# Substitutions in a minibinder against a *Patella caerulea* protein

The target is the farnesoic acid O-methyl transferase domain-containing protein of *Patella caerulea*.

Target sequence: MVSMYNSWITFTVCCMVLTKCEIIYLGASSPYMEFRNIEQQESKLVWIKGCKDGVVGLFESVNISSLVFELVIGGWGNTITAIRIHSPINSQVYARDKMLMLIPNEYTPFWIKWTRTTVYIRPGTIDNNGPVIQWTRNDTISIRYMAFRTGTQCPLKYALDLSCSRVDVTRHA

Starting minibinder: MIVLRVEITPDDWEAIRRMADHEDVFDIAARRDPDRVGGIDRDEYVLDGWRLVEEDGRYFVQVTFSRVDDPR

All structures and outcomes here come from computational prediction rather than measurement.

## D24H+D48N+R67W

Binder D48, in strand 2, pairs backbones with target V93 and forms a salt bridge with target R96. D24 in helix 2 and R67 in strand 3 only graze target T152 and R96, respectively.

The predicted interface for D24H+D48N+R67W is far worse than that of the starting design, our baseline. No reliable pose emerges. Neutralizing D48 is a plausible cause, but the substitutions cannot be separated.

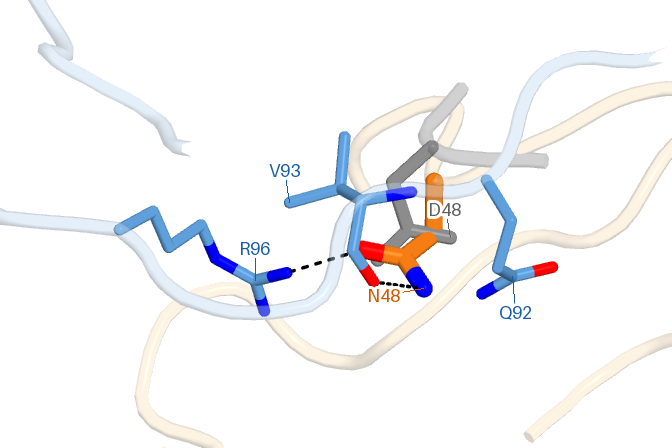
D48N beside target Q92, V93 and R96, with the old side chain gray, the new one orange and target residues blue. Each close-up shows one of several predicted models, with close polar atoms joined by dashes; the discussion ignores those that don't recur across predictions.

## A20S+Y45W

The binder's loop residue A20 brushes target H86, while Y45 in strand 2 has no lasting contact.

This variant is a keeper, predicted to bind better, and becomes the baseline. S20 hydrogen-bonds to target R149 and, through its backbone, to R84; W45 finds no steady partner. The new bonds may explain the gain, though neither substitution is tested alone.

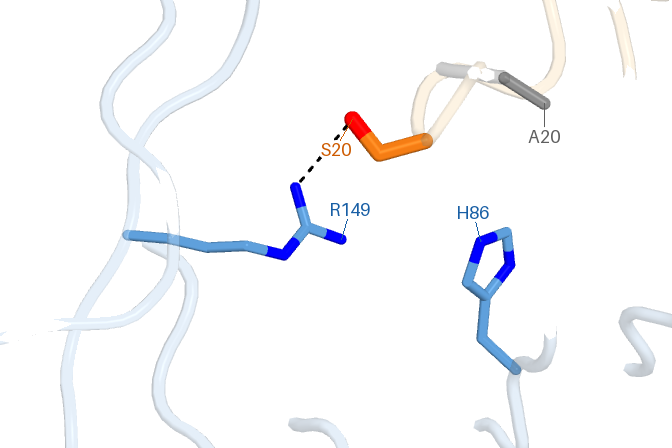
A20S near target H86 and R149, with the old binder laid onto the new pose.

## S20A+W50S

Consider S20A+W50S. Binder S20 bonds to target R84 and R149, while W50 in strand 2 lies against target H86 and P88 through S91.

Relative to the baseline, predicted affinity is lowered. S50 keeps the backbone pairing with target S91 but loses the ring's packing, and A20 loses both hydrogen bonds. Either loss could contribute.

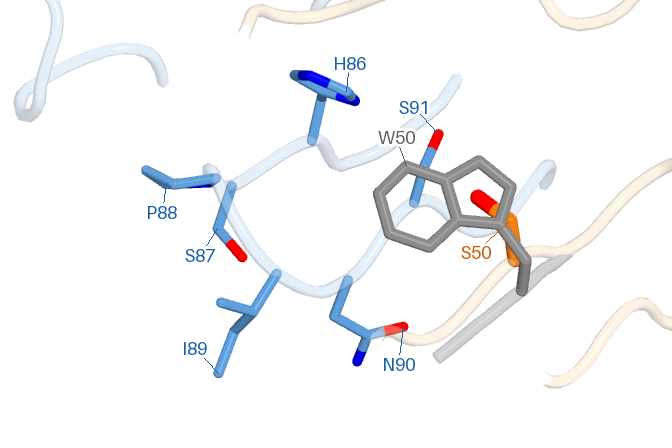
W50S beside target H86 through S91.

## R72V

The binder's terminal R72 hydrogen-bonds to the backbone of target V93 and rests against Y94 and R96, bringing two positive charges together.

Modelling R72V suggests that it enhances binding, and it is carried forward. V72 lies along target V93, Y94, A95 and R96. Nonpolar packing without charge repulsion probably outweighs the lost hydrogen bond.

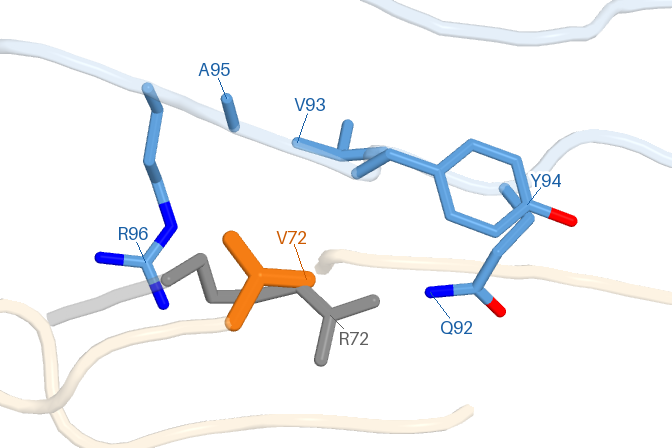
R72V beside target Q92 through R96.

## W50I

This design changes only the binder tryptophan that covers target H86 and P88 through S91.

Against the baseline, predicted binding deteriorates sharply, and the binder cannot be placed with confidence. Hydrophobicity alone seems insufficient: a compact, branched isoleucine lacks the broad face of an indole.

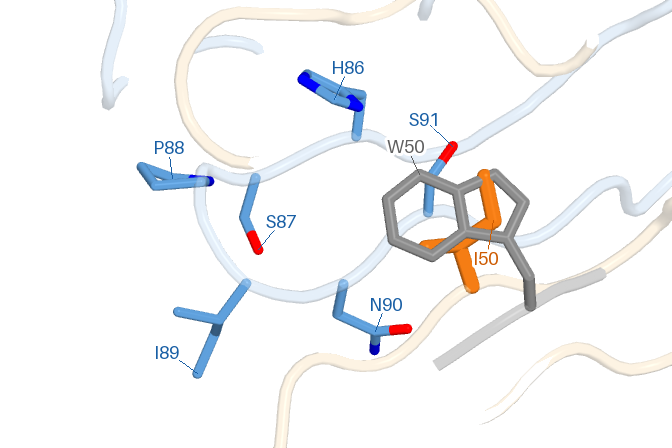
W50I beside target H86 through S91.

## G49A+V68L+D70E

Binder G49, in strand 2, skims target S91 and Q92. In the terminal loop, V68 and D70 bond through their backbones to target R96, and V68 also touches target K98.

The computed interface is better than the baseline's, so all three substitutions stay. A49 packs against target Q92, L68 and E70 keep their backbone bonds, and the K98 contact drops out of this model. Alanine may add surface and steady the strand, but its share is not isolated.

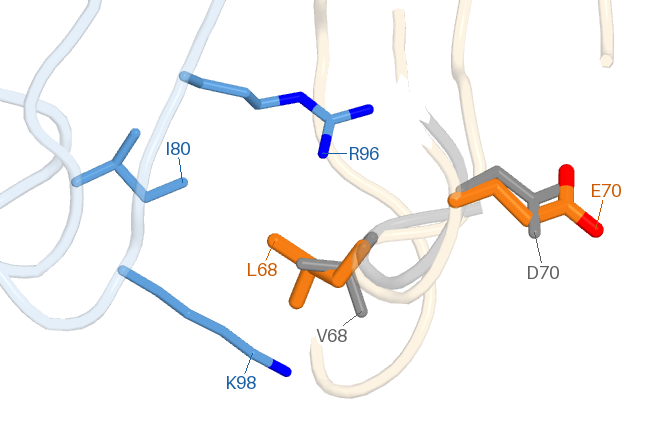
V68L and D70E near target I80, R96 and K98.

## D21Q+D48K

The binder's loop residue D21 forms a salt bridge with target K52 but also sits near target D53. Binder D48 pairs with target R96.

This variant is dropped, with far weaker predicted binding and no dependable pose. Both salt bridges lose their acid, and lysine at binder position 48 would probably repel target R96.

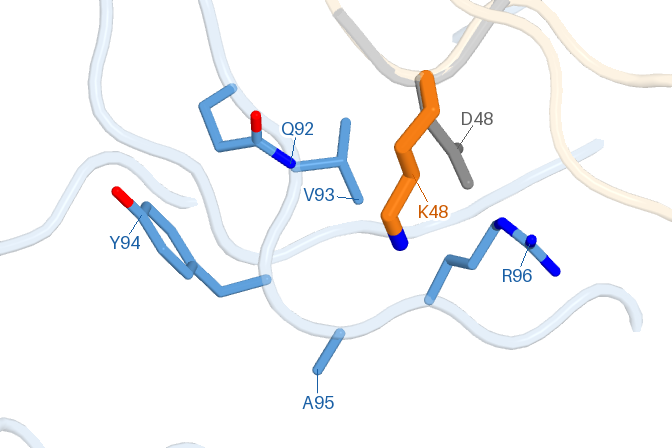
D48K near target Q92 through R96, with the variant laid onto the earlier design's pose.

## L47Y+A49I+L52M

Consider three substitutions in binder strand 2. L47 grazes target W76, A49 touches target Q92, and L52 both packs and pairs backbones with target I89.

Expected affinity falls far below the baseline's. I49 and M52 retain those contacts, and Y47 adds a backbone bond to target W76. Elsewhere, binder E23 and V72 lose packing against target W76 and A95, respectively. Bulkier side chains may shift the fit, but the contacts identify no culprit.

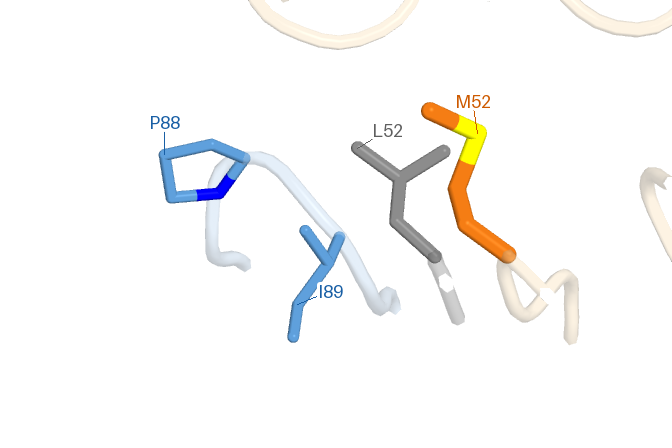
L52M beside target P88 and I89.

## D24L+W50L+R67Y

Binder D24 now hydrogen-bonds to target T152, W50 covers the stretch around target P88, and the R67 backbone bonds to target R96.

In the model, this combination appears to impair binding severely. L50 holds only target S91, L24 has no stable partner, and Y67 merely brushes R96. Lost tryptophan packing would fit the W50I result, although the missing hydrogen bonds may also matter.

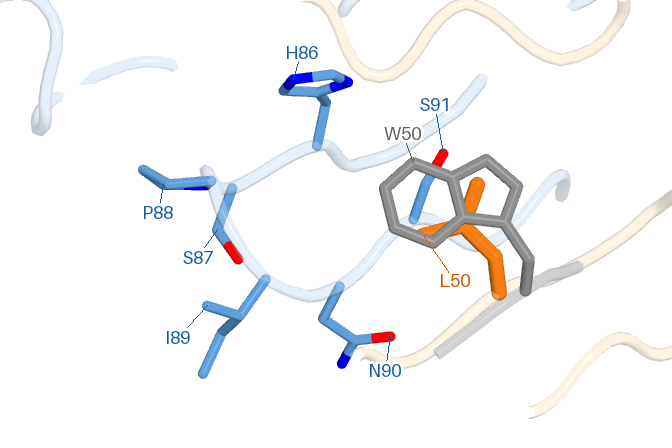
W50L beside target H86 through S91.

## L52I

Binder L52 meets target I89 through both its backbone and its side chain.

With L52I, predicted binding persists essentially unchanged, and the baseline keeps leucine. Isoleucine makes the same contacts, suggesting that either aliphatic shape suits this spot.

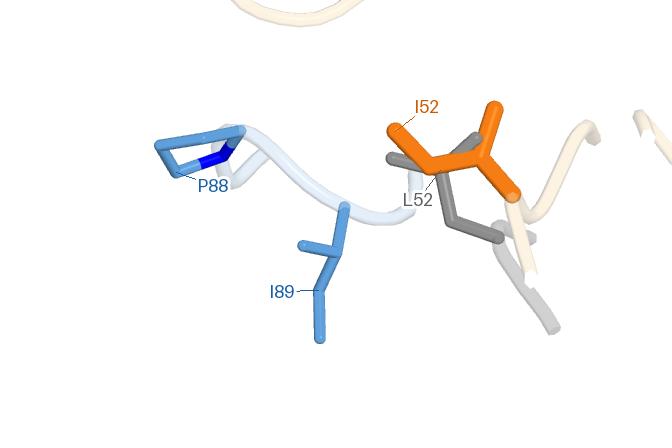
L52I beside target P88 and I89.

## H22S

Binder H22, in helix 2, touches target W76 and S91 and hydrogen-bonds to R84 and S91.

The predicted interface for H22S is about equal to the baseline's, so histidine stays. S22 retains only the R84 bond, while binder S20 engages target R149 more closely. Either that compensates, or the ring contributes little.

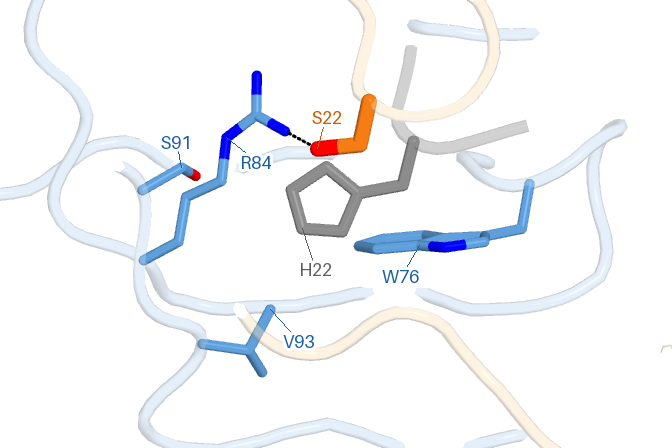
H22S among target W76, R84, S91 and V93.

## D48E

Binder D48 packs and pairs backbones with target V93 while forming its salt bridge with R96. Glutamate carries the same charge one methylene farther out.

The variant is discarded, as it is predicted to bind far worse. E48 preserves all these contacts, so they do not explain the drop. Binder E23 loses its packing against target W76, hinting that the longer side chain may disturb the fit elsewhere.

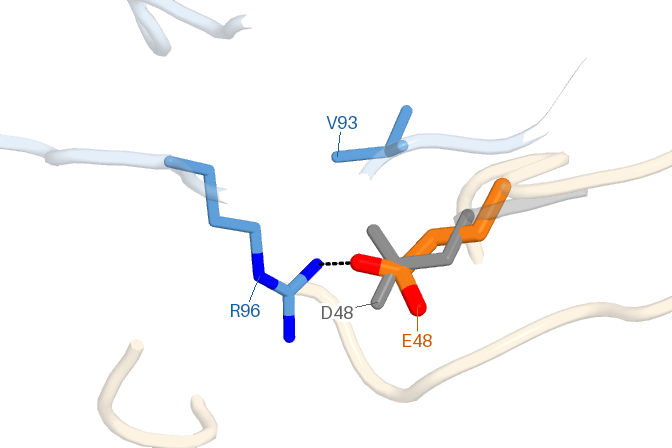
D48E beside target V93 and R96.

## W13Y

Consider W13Y in binder helix 1, where tryptophan makes no persistent contact with the target.

Predicted affinity is raised, and Y13 joins the baseline. Tyrosine makes no persistent contact either, so the interface offers no explanation. An effect on the binder's own fold is possible.

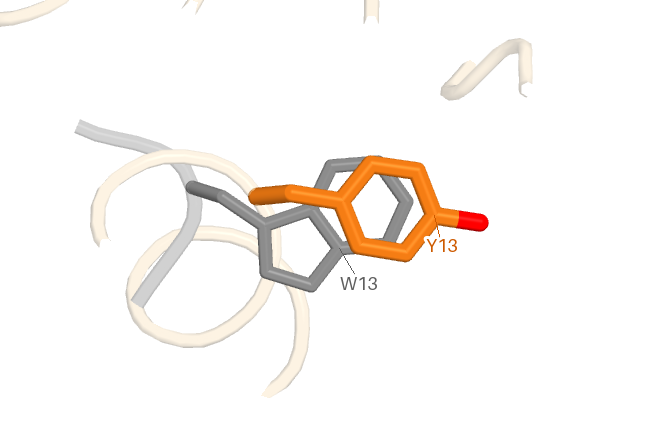
W13Y, with no target residue close enough to be drawn.

## S20E+V46A

Binder S20 bonds to target R84 and R149, and V46 in strand 2 nestles against target W76 and R96.

As modelled, the pair appears to weaken binding greatly. E20 loses both bonds and only grazes target P31, while A46 keeps R96 but loses W76. Glutamate may be too long for its site, alanine too short, or both.

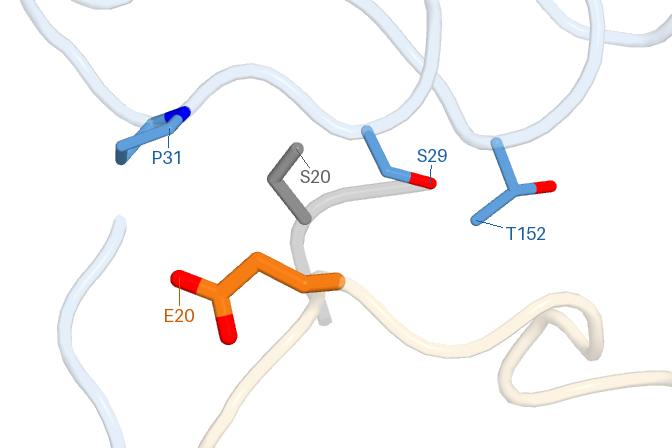
S20E near target S29, P31 and T152, with the old binder laid onto the new pose.

## S20A+A49S+W50R

In the baseline, S20 bonds to target R84 and R149, A49 touches target Q92, and W50 spreads over target H86 and P88 through S91.

Computed binding deteriorates steeply. R50 hydrogen-bonds to the target backbone at S87, P88 and I89 but packs only against S91. S49 adds a bond to target Q92, and A20 loses target R149. The added polar bonds apparently cannot replace what is lost.

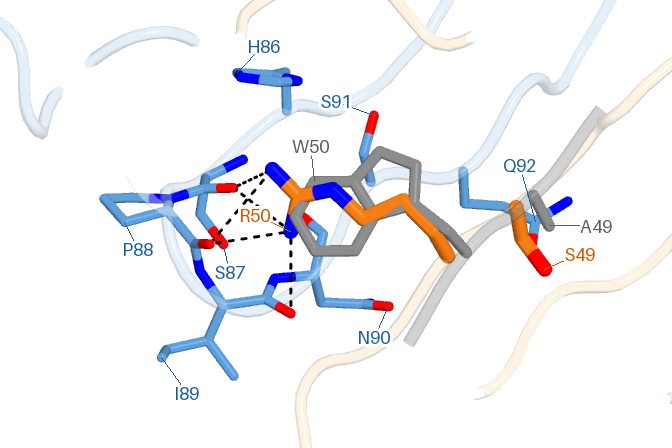
W50R and A49S beside target H86 through Q92.

## V46Y+L47V+L52K

Along binder strand 2, V46 rests against target W76 and R96, L47 against W76, and L52 against I89.

The modelled interface is far worse than the baseline's. Y46 gains a hydrogen bond to target R96, while binder D48 loses its salt bridge there, perhaps through competition. V47 scarcely reaches target W76, and binder K52 keeps only the backbone pairing with I89, so poorer packing may also contribute.

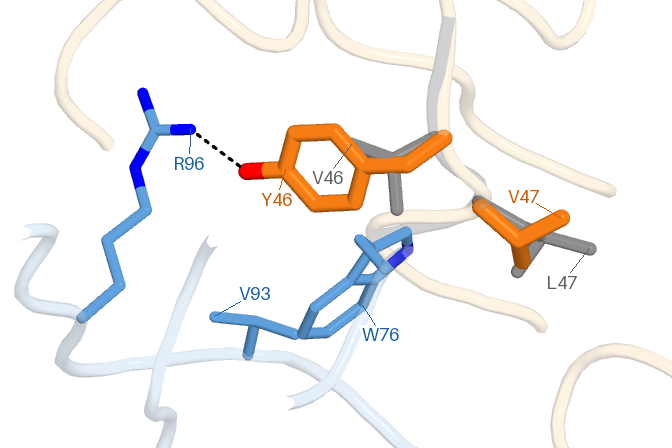
V46Y and L47V near target W76, V93 and R96, with the old binder laid onto the new pose.

## W45Y+V72R

These substitutions restore two starting residues. Binder W45 now bonds through its backbone to target W76, and V72 lies along target V93 through R96.

This variant is dropped, predicted to bind far worse. Y45 has no steady contact, and R72 regains its bond to target V93 but again approaches the positive R96. Repulsion would agree with the R72V result, though position 45 may share responsibility.

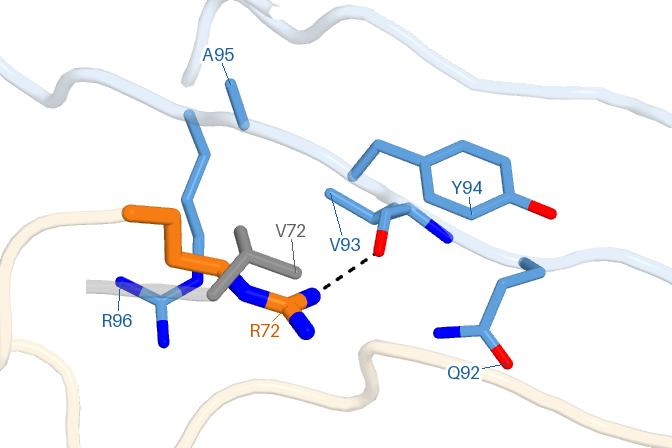
V72R near target Q92 through R96, with the old binder laid onto the new pose.

## The final design and what the predictions favor

The best design is W13Y+A20S+Y45W+G49A+V68L+D70E+R72V, with a confidently modelled interface and far better predicted binding than the start.

Final sequence: MIVLRVEITPDDYEAIRRMSDHEDVFDIAARRDPDRVGGIDRDEWVLDAWRLVEEDGRYFVQVTFSRLDEPV

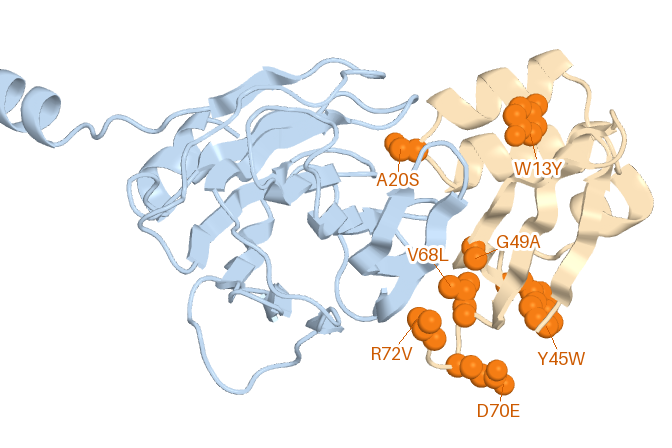
The whole final complex, with the target pale blue, the binder pale orange and side chains that differ from the start as orange spheres.

The predictions favor a binder strand whose positions 48, 50 and 52 pair backbones with target V93, S91 and I89. They prefer aspartate at 48, facing target R96, and tryptophan's broad ring at 50; every design replacing either fares worse. Leucine and isoleucine serve about equally at 52.

Around that strand, the models favor valine over arginine at 72 and, for unclear reasons, tyrosine at 13, while 22 accepts histidine or serine. Serine at 20 near target R149, valine and leucine at 46 and 47 against target W76, and alanine at 49 against target Q92 also look suitable, though only combined substitutions support them.

The predictions argue against positive charge near target R96, a longer acid at binder position 48, and trading the ring at 50 for an aliphatic or polar side chain.